User: My target is a DUF484 family protein from Alphaproteobacteria: MLSKKISLKQVEEYLRNNPDFFLNNPDILNSMKFPLSSNKECNETNNQVISFKDWLINNLKDKQKSIIENAKHNYFTQKKVHDAVISIIFKGKKDLFEFINNELPSFFDLAIINVITSKEDVSKEYGLIYASEEKINKVYNNNESLIMDAADESLGFYDEMNLKIYSNAIFSLKKEIFNSQSLLVFASKDRQFLTNRAFDLILFLSKIVQQRMKELQIGQ

My starting design is a 63-residue minibinder: MRSQMEIVIDHSVEVARALARAGGESALIVIEYDIDYLRRTYGDDAAEAVRIYEEAADIIRSQ

Structure prediction before any mutation:
């Protein structure tokens, strides 16, 4: 009975205006063909077609996989942070800075984690970085403040490490720790501290290290 | 197969037990951080995990 050709635009418009069309005509879905997966960019798999039911099942399975993968990632990230923190709070006076200097950087893919002090005897005792009060004061801010920025080579904090440090996070330790201004630094060969993405994590770690140093009476 | 919240609860038990054994103010700081993280991330769904951490804090404070 139709003497006219129906355009693709007319079909699309009709279906948009009649959202219950497939509710009233369910058998049409069974005969339609759908792409195997439009969400995956794999050249060899996009030449196949599937039923509507299979298409829907595949999309739901893809969403389920993504949710499961995100849950696993969050768990392993949290576990790594907790392993590091538990190690810090169990270390004694003798072992704390061996762990912080030698093991903790690898937990977070950092080059250096250490304390900077103007007290030369404390620096030698615990393997801390020595810097003059003048250089420390150029970056020291309020107690417990954290700054993330490009590393300033003119300060010389990392000169003896033979490493090229690109960015760092600098936490201003409470003056009570050494009766002087001192810093806890997290140094990276990468741009990772040019954004504030890790700010909350680094602030947390800094406060734990500081509290543990206080409990152990480091520098006193 | 374990749900996401069952994984979080089991992890919270493991961590809270370690913190209660360690004790001290540093352990309480970790507990506060973890409770805040759980509430921000999971809301009311984390109530059991939060309670586990609160019990660890009570143990530490009683020492």
């Amino acid at each position: 009975m139709l003497s006219k050709k129906i355009s693709l635009k007319q079909v699309e418009e009709y279906l948009r205006n009649n959202p219950d069309f497939f509710l009233n005509n369910p058998d049409i879905l069974n005969s339609m063909k759908f792409p195997l997966s439009s969400n995956k960019e794999c050249n060899e798999t996009n030449n196949q077609v599937i039923s509507f039911k299979d298409w829907l099942i595949n999309n739901l399975k893809d969403k389920q996989k993504s949710i499961i993968e995100n849950a696993k990632h969050n768990y392993f990230t949290q576990k790594k942070v907790h392993d590091a923190v538990i190690s810090i709070i169990f270390k004694g006076k003798k072992d704390l800075f061996e762990f912080i200097n030698n093991e903790l950087p690898s937990f977070f893919d950092l080059a250096i984690i250490n304390v900077i002090t103007s007290k030369e005897d404390v620096s030698k005792e615990y393997g801390l970085i020595y810097a003059s009060e003048e250089k420390i004061n150029k970056v020291y801010n309020n107690n417990e403040s954290l700054i993330m920025d490009a590393a300033d080579e003119s300060l010389g904090f990392y000169d003896e490490m033979n490493l090229k440090i690109y960015s760092n996070a600098i936490f201003s330790l409470k003056k009570e720790i050494f009766n002087s201004q001192s810093l806890l630094v997290f140094a990276s060969k990468d741009r990772q501290f040019l954004t504030n993405r890790a700010f909350d994590l680094i602030l947390f770690l800094s406060k734990i290290v500081q509290q543990r140093m206080k409990e152990l009476q480091i520098g006193q | 197969m374990r749900s996401q919240m069952e994984i979080v609860i089991d992890h919270s038990v493991e961590v809270a037990r370690a913190l209660a054994r360690a004790g001290g103010e540093s352990a309480l700081i970790v507990i506060e951080y973890d409770i805040d993280y759980l509430r921000r991330t999971y809301g009311d769904d984390a109530a059991e995990a939060v309670r586990i951490y609160e019990e660890a804090a009570d143990i530490i404070r009683s020492q």

Where does it sit?

Advisor: Two of its helices lie against a helical site mixing hydrophobic residues, including I86, I89, F204 and I208, with polar ones such as H82 and Q211. All structures and binding effects here are computed, not measured. Residues numbered 70 and above are the target's; lower numbers are the binder's.

User: What does A22V do?

Advisor: A22, in helix 1, rests against I89 and F90. Valine is expected to hurt badly. No reliable complex emerges, perhaps because a branched side chain cannot fit.

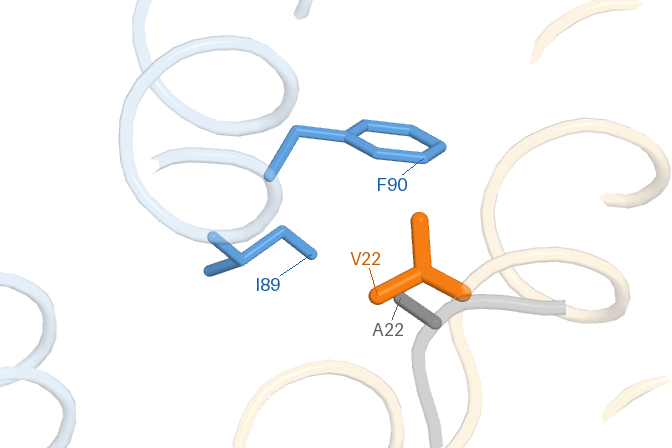
A22V beside I89 and F90, with the old side chain gray, the new orange and target residues blue. The close-ups each come from a single predicted structure, whose polar contacts are dashed; the text counts only contacts that most of the models share.

User: And I29M+Y37Q+T41N?

Advisor: In helix 2, I29 touches I208 and Q211, Y37 grazes Q78, and T41 has no lasting contact. This candidate is expected to help greatly and becomes the best design so far. Flexible M29 also reaches K207, while Q37 and N41 hold no steady contacts. That reach may contribute, but no mutation is isolated.

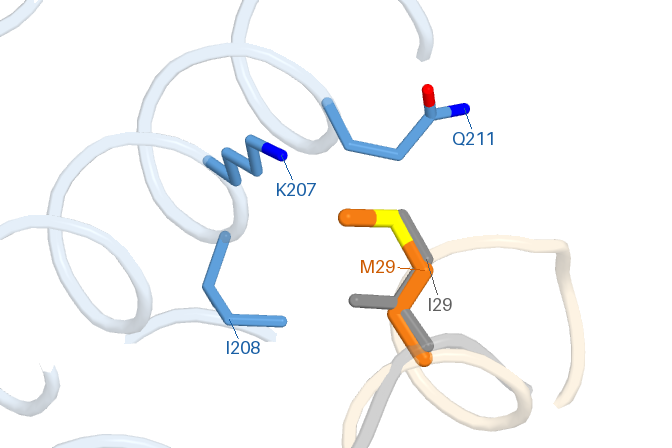
I29M with target K207, I208 and Q211.

User: Building on that, Y33G?

Advisor: Y33 lies against F204. Removing its ring is expected to hurt severely. Glycine loses that contact, and H11 and A18 stop packing against H82 and I86, suggesting the ring helps seat both helices.

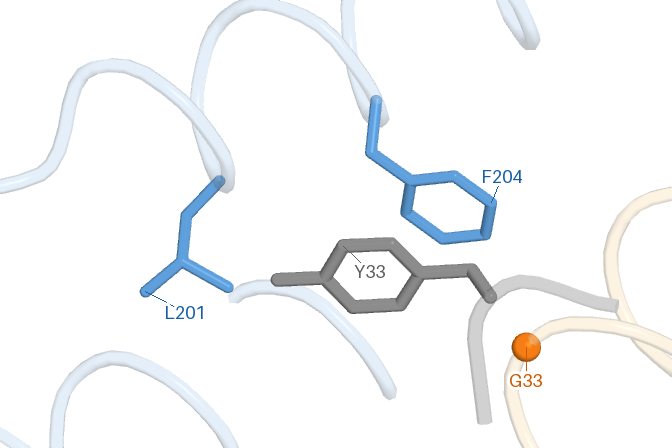
Y33G near target L201 and F204.

User: How about V15R?

Advisor: V15, in helix 1, contacts H82 and I86. This mutation is expected to hurt. Arginine keeps only H82, and H11 loses its hold there, although L19 reaches I86. A long, charged side chain probably suits this partly hydrophobic spot poorly.

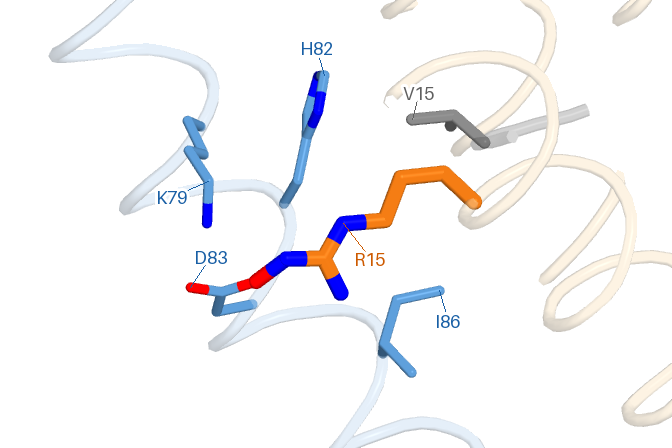
V15R among target K79, H82, D83 and I86.

User: What about E25N+S26F+D34S?

Advisor: E25 and S26 touch Q211 and hydrogen-bond to E215, S26 also meets I89, and D34 bonds to H82. Together the mutations are expected to hurt. F26 spreads onto I88, I208 and R212, and S34 keeps its bond, but the E215 bonds vanish and V30 leaves I208. The bulky ring may displace its neighbours.

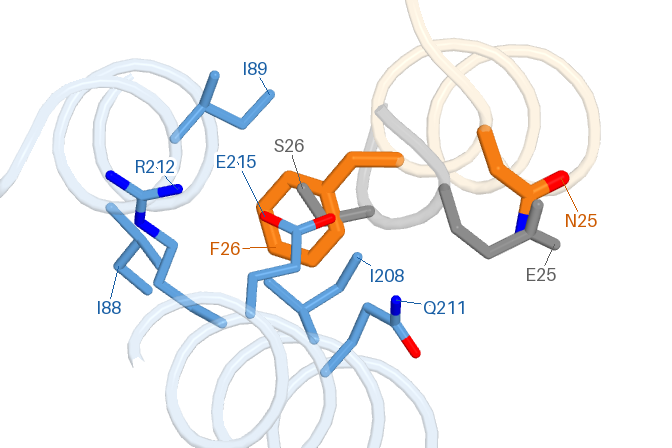
S26F+E25N with target I88, I89, I208, Q211, R212 and E215.

User: And Q4L+I7K+S26A?

Advisor: Early in helix 1, Q4 brushes A71 and I7 touches Y75; S26 meets I89, Q211 and E215. This combination is expected to help, and all three carry forward. L4 covers A71, K72 and Y75, K7 retains Y75, and A26 loses only the side-chain bond to E215. V8 gains Y75, and Q37 bonds to Q78. Leucine's added nonpolar packing is a plausible reason.

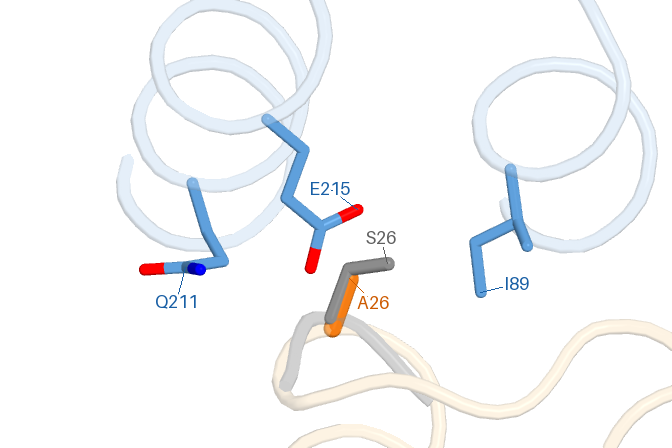
S26A beside target I89, Q211 and E215.

User: What happens with H11F+Y33L+Q37M?

Advisor: H11 touches K79 and hydrogen-bonds to H82, Y33 meets F204, and Q37 bonds to Q78. The candidate is expected to hurt greatly, leaving no dependable binding arrangement. Losing two polar partners and the tyrosine ring could each contribute.

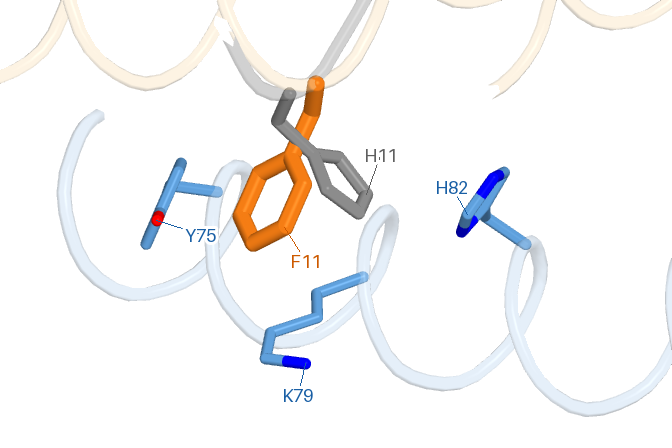
H11F near target Y75, K79 and H82.

User: And A18K?

Advisor: A18, in helix 1, sits against I86. Little change is expected, so alanine stays. Lysine keeps that contact, presumably through its hydrocarbon stem.

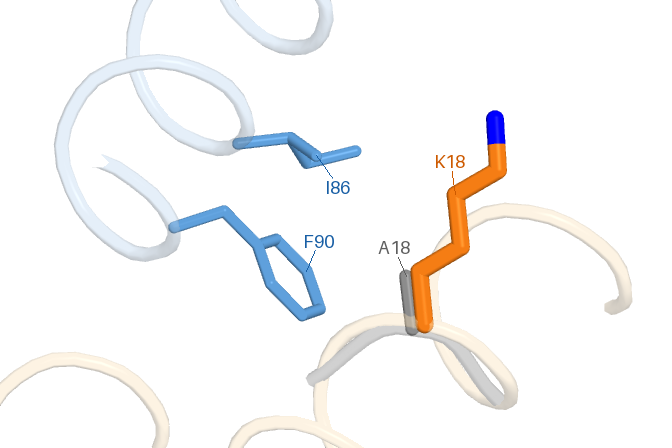
A18K with target I86 and F90.

User: What does A26G do?

Advisor: A26 touches I89 and Q211, and its backbone bonds to E215. Predicted binding stays about level, and alanine remains. Glycine only skims the target, and E25 loses its E215 bond, so these contacts seem dispensable.

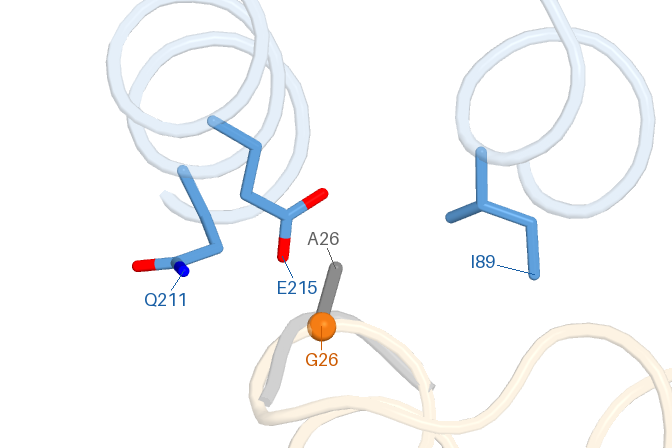
A26G beside target I89, Q211 and E215.

User: And D34S alone?

Advisor: D34 presses against H82 and hydrogen-bonds to it. Serine is expected to help and joins the best design so far. It keeps the bond with less bulk and no charge, while Y33 gains a bond to Q78 and M1 reaches A71. The smaller residue may let helix 2 settle better, a benefit its earlier companions probably masked.

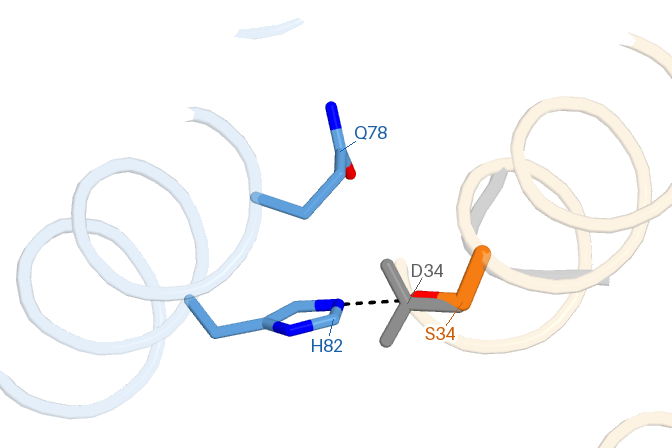
D34S with target Q78 and H82.

User: How about R21L+A27L+S34L?

Advisor: R21 and A27 graze F90 and I89 respectively, and S34 bonds to H82. These leucines are expected to hurt badly. No convincing complex forms, possibly because L34 crowds H82 and cannot hydrogen-bond to it, though the others may share responsibility.

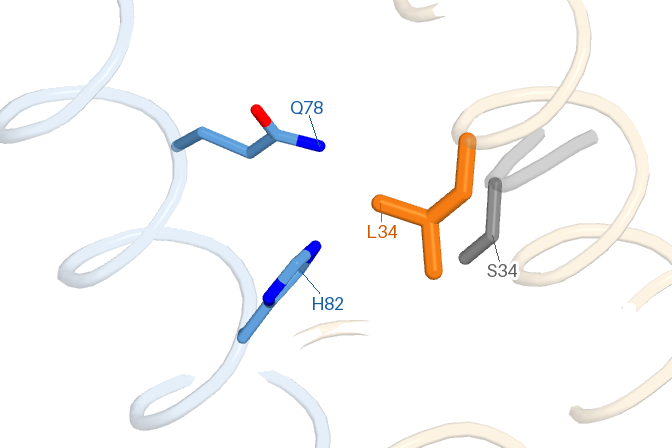
S34L near target Q78 and H82.

User: And K7I+A26S+N41T?

Advisor: K7 touches Y75, A26 meets I89, Q211 and E215, and N41 now rests on N74. The expected effect is neutral, so none is kept. I7 retains Y75, and the new hydroxyls bond to E215 and N74, but L4 and V8 leave Y75, perhaps cancelling the gains.

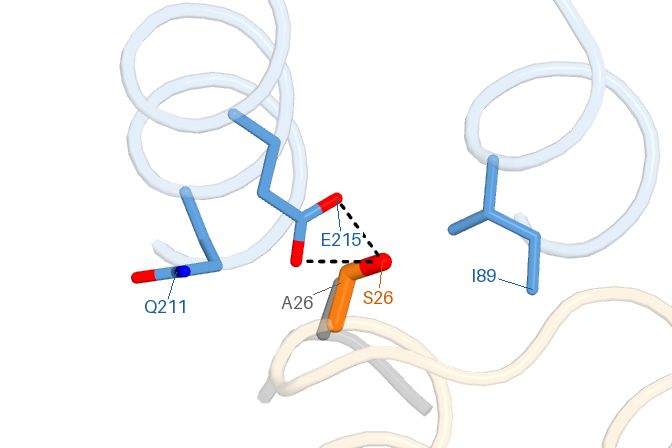
A26S with target I89, Q211 and E215.

User: What about H11Y+A26W+N41H?

Advisor: H11 bonds to H82, A26 lies against I89 and Q211, and N41 touches N74. Enlarging all three is expected to hurt severely. Each still contacts the target, but Y11 lacks the H82 bond, and V15 and A18 leave I86. The rings may lever helix 1 away.

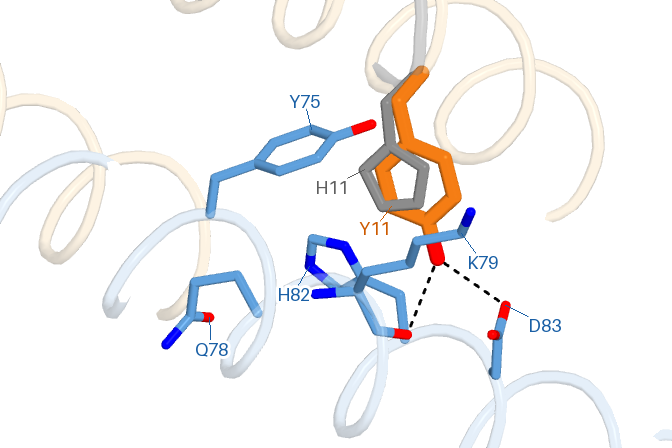
H11Y among target Y75, Q78, K79, H82 and D83.

User: And N41E?

Advisor: N41, late in helix 2, contacts N74. No real difference is expected, and asparagine stays. Glutamate keeps that contact despite shifts elsewhere, suggesting this edge tolerates charge.

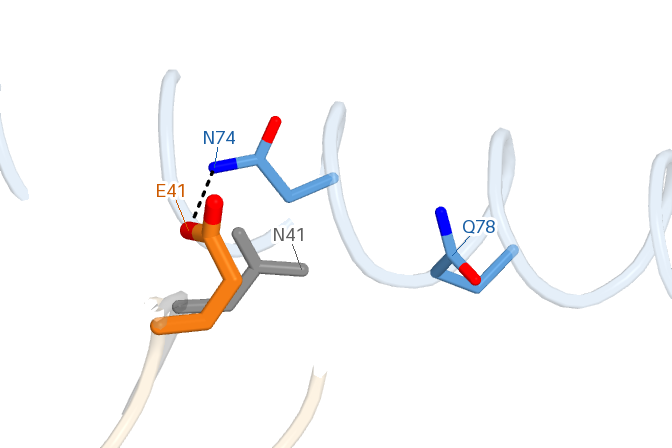
N41E beside target N74 and Q78.

User: What happens with K7I+A27Q+Y33L?

Advisor: K7 touches Y75, A27 brushes I89, and Y33 bonds to Q78 while lying against V81 and F204. This set is expected to hurt greatly, and the binder cannot be reliably placed. Leucine lacks tyrosine's reach and hydroxyl, a likely cause, although enlarging A27 may also matter.

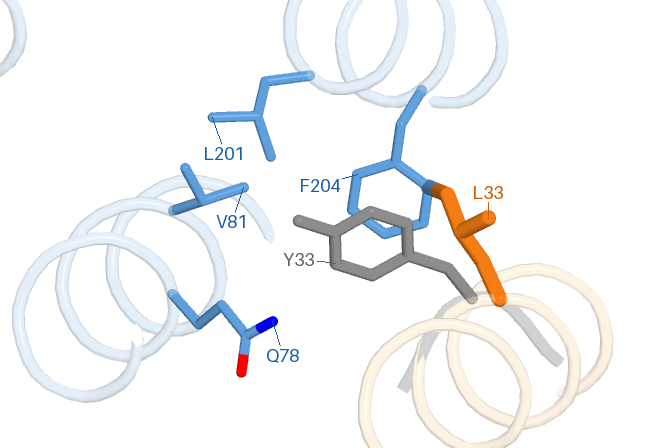
Y33L with target Q78, V81, L201 and F204.

User: And K7I+M29I+S34N?

Advisor: K7 meets Y75, M29 spans K207, I208 and Q211, and S34 bonds to H82. Combined, the mutations are expected to hurt badly. I7 retains Y75, I29 trades K207 for F204, and N34 bonds to and presses on H82, while Y33 loses its Q78 bond. This plausibly undoes earlier gains at 29 and 34.

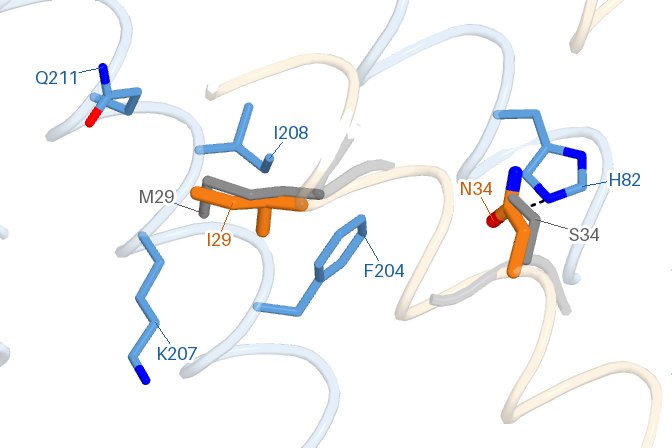
M29I+S34N with target H82, F204, K207, I208 and Q211.

User: How about R21M+N41Y+Y42M?

Advisor: R21 skims F90, N41 touches N74, and Y42 hydrogen-bonds to the target backbone at A71 and Y75. Predicted binding is about unchanged, so nothing carries forward. M21 and Y41 keep similar contacts, while M42 disengages. A new bond from Q37 to N74 may compensate.

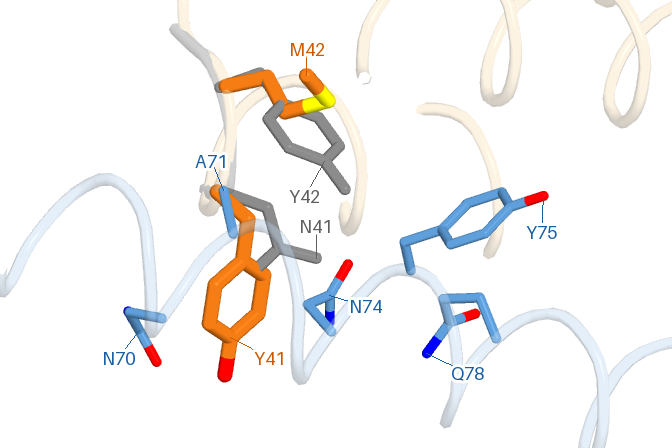
N41Y+Y42M near target N70, A71, N74, Y75 and Q78.

User: And V8A+Y33W+Y42G?

Advisor: V8 touches Y75, Y33 engages Q78, V81 and F204, and Y42 bonds to the target backbone. This candidate is expected to hurt. W33 packs broadly but lacks the Q78 bond, A8 hardly reaches Y75, and G42 loses contact. Several losses probably add up.

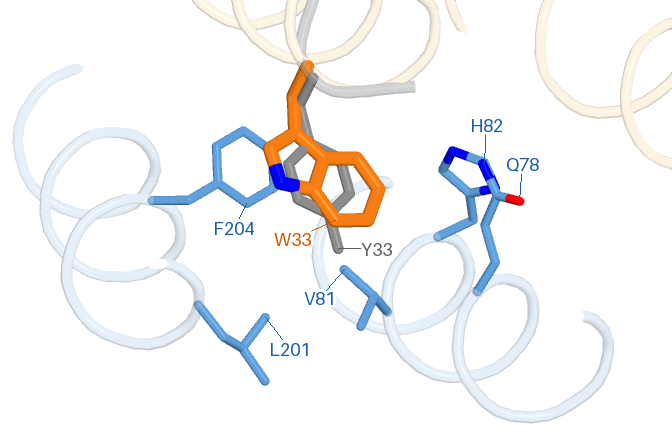
Y33W among target Q78, V81, H82, L201 and F204.

User: Which design comes out best overall?

Advisor: The one carrying Q4L+I7K+S26A+I29M+D34S+Y37Q+T41N. Together these are expected to help greatly over the start, and the interface is confidently modelled.

Its sequence is: MRSLMEKVIDHSVEVARALARAGGEAALMVIEYSIDQLRRNYGDDAAEAVRIYEEAADIIRSQ

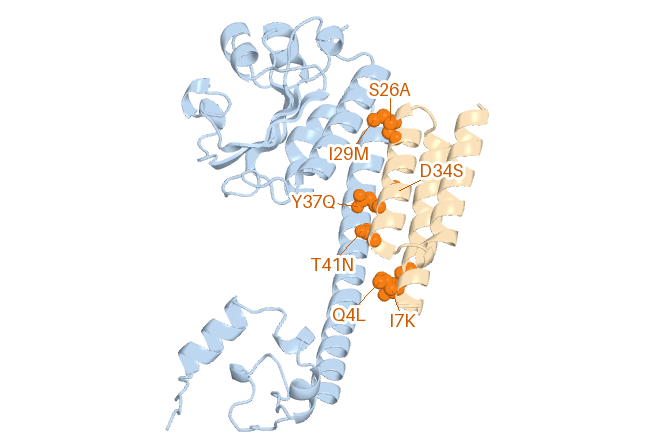
The final complex, with the target pale blue, the binder pale orange and mutated side chains as orange spheres.

User: What does this target want from a binder?

Advisor: The predictions favor hydrophobic packing around a few central hydrogen bonds. The clearest preferences, supported by single mutations, are tyrosine at 33 spanning Q78, V81 and F204, small polar serine at 34 facing H82, valine over arginine at 15, and alanine over valine at 22. Combined mutations suggest leucine at 4 against Y75, histidine at 11 bonding to H82, and methionine at 29 across K207 and I208.

Positions 7, 18 and 41 appear tolerant, as does 26 while it stays small. The predictions argue against large rings at 26, extra bulk at 22 or 34, and replacing H11 or Y33, even when the replacement touches more of the target.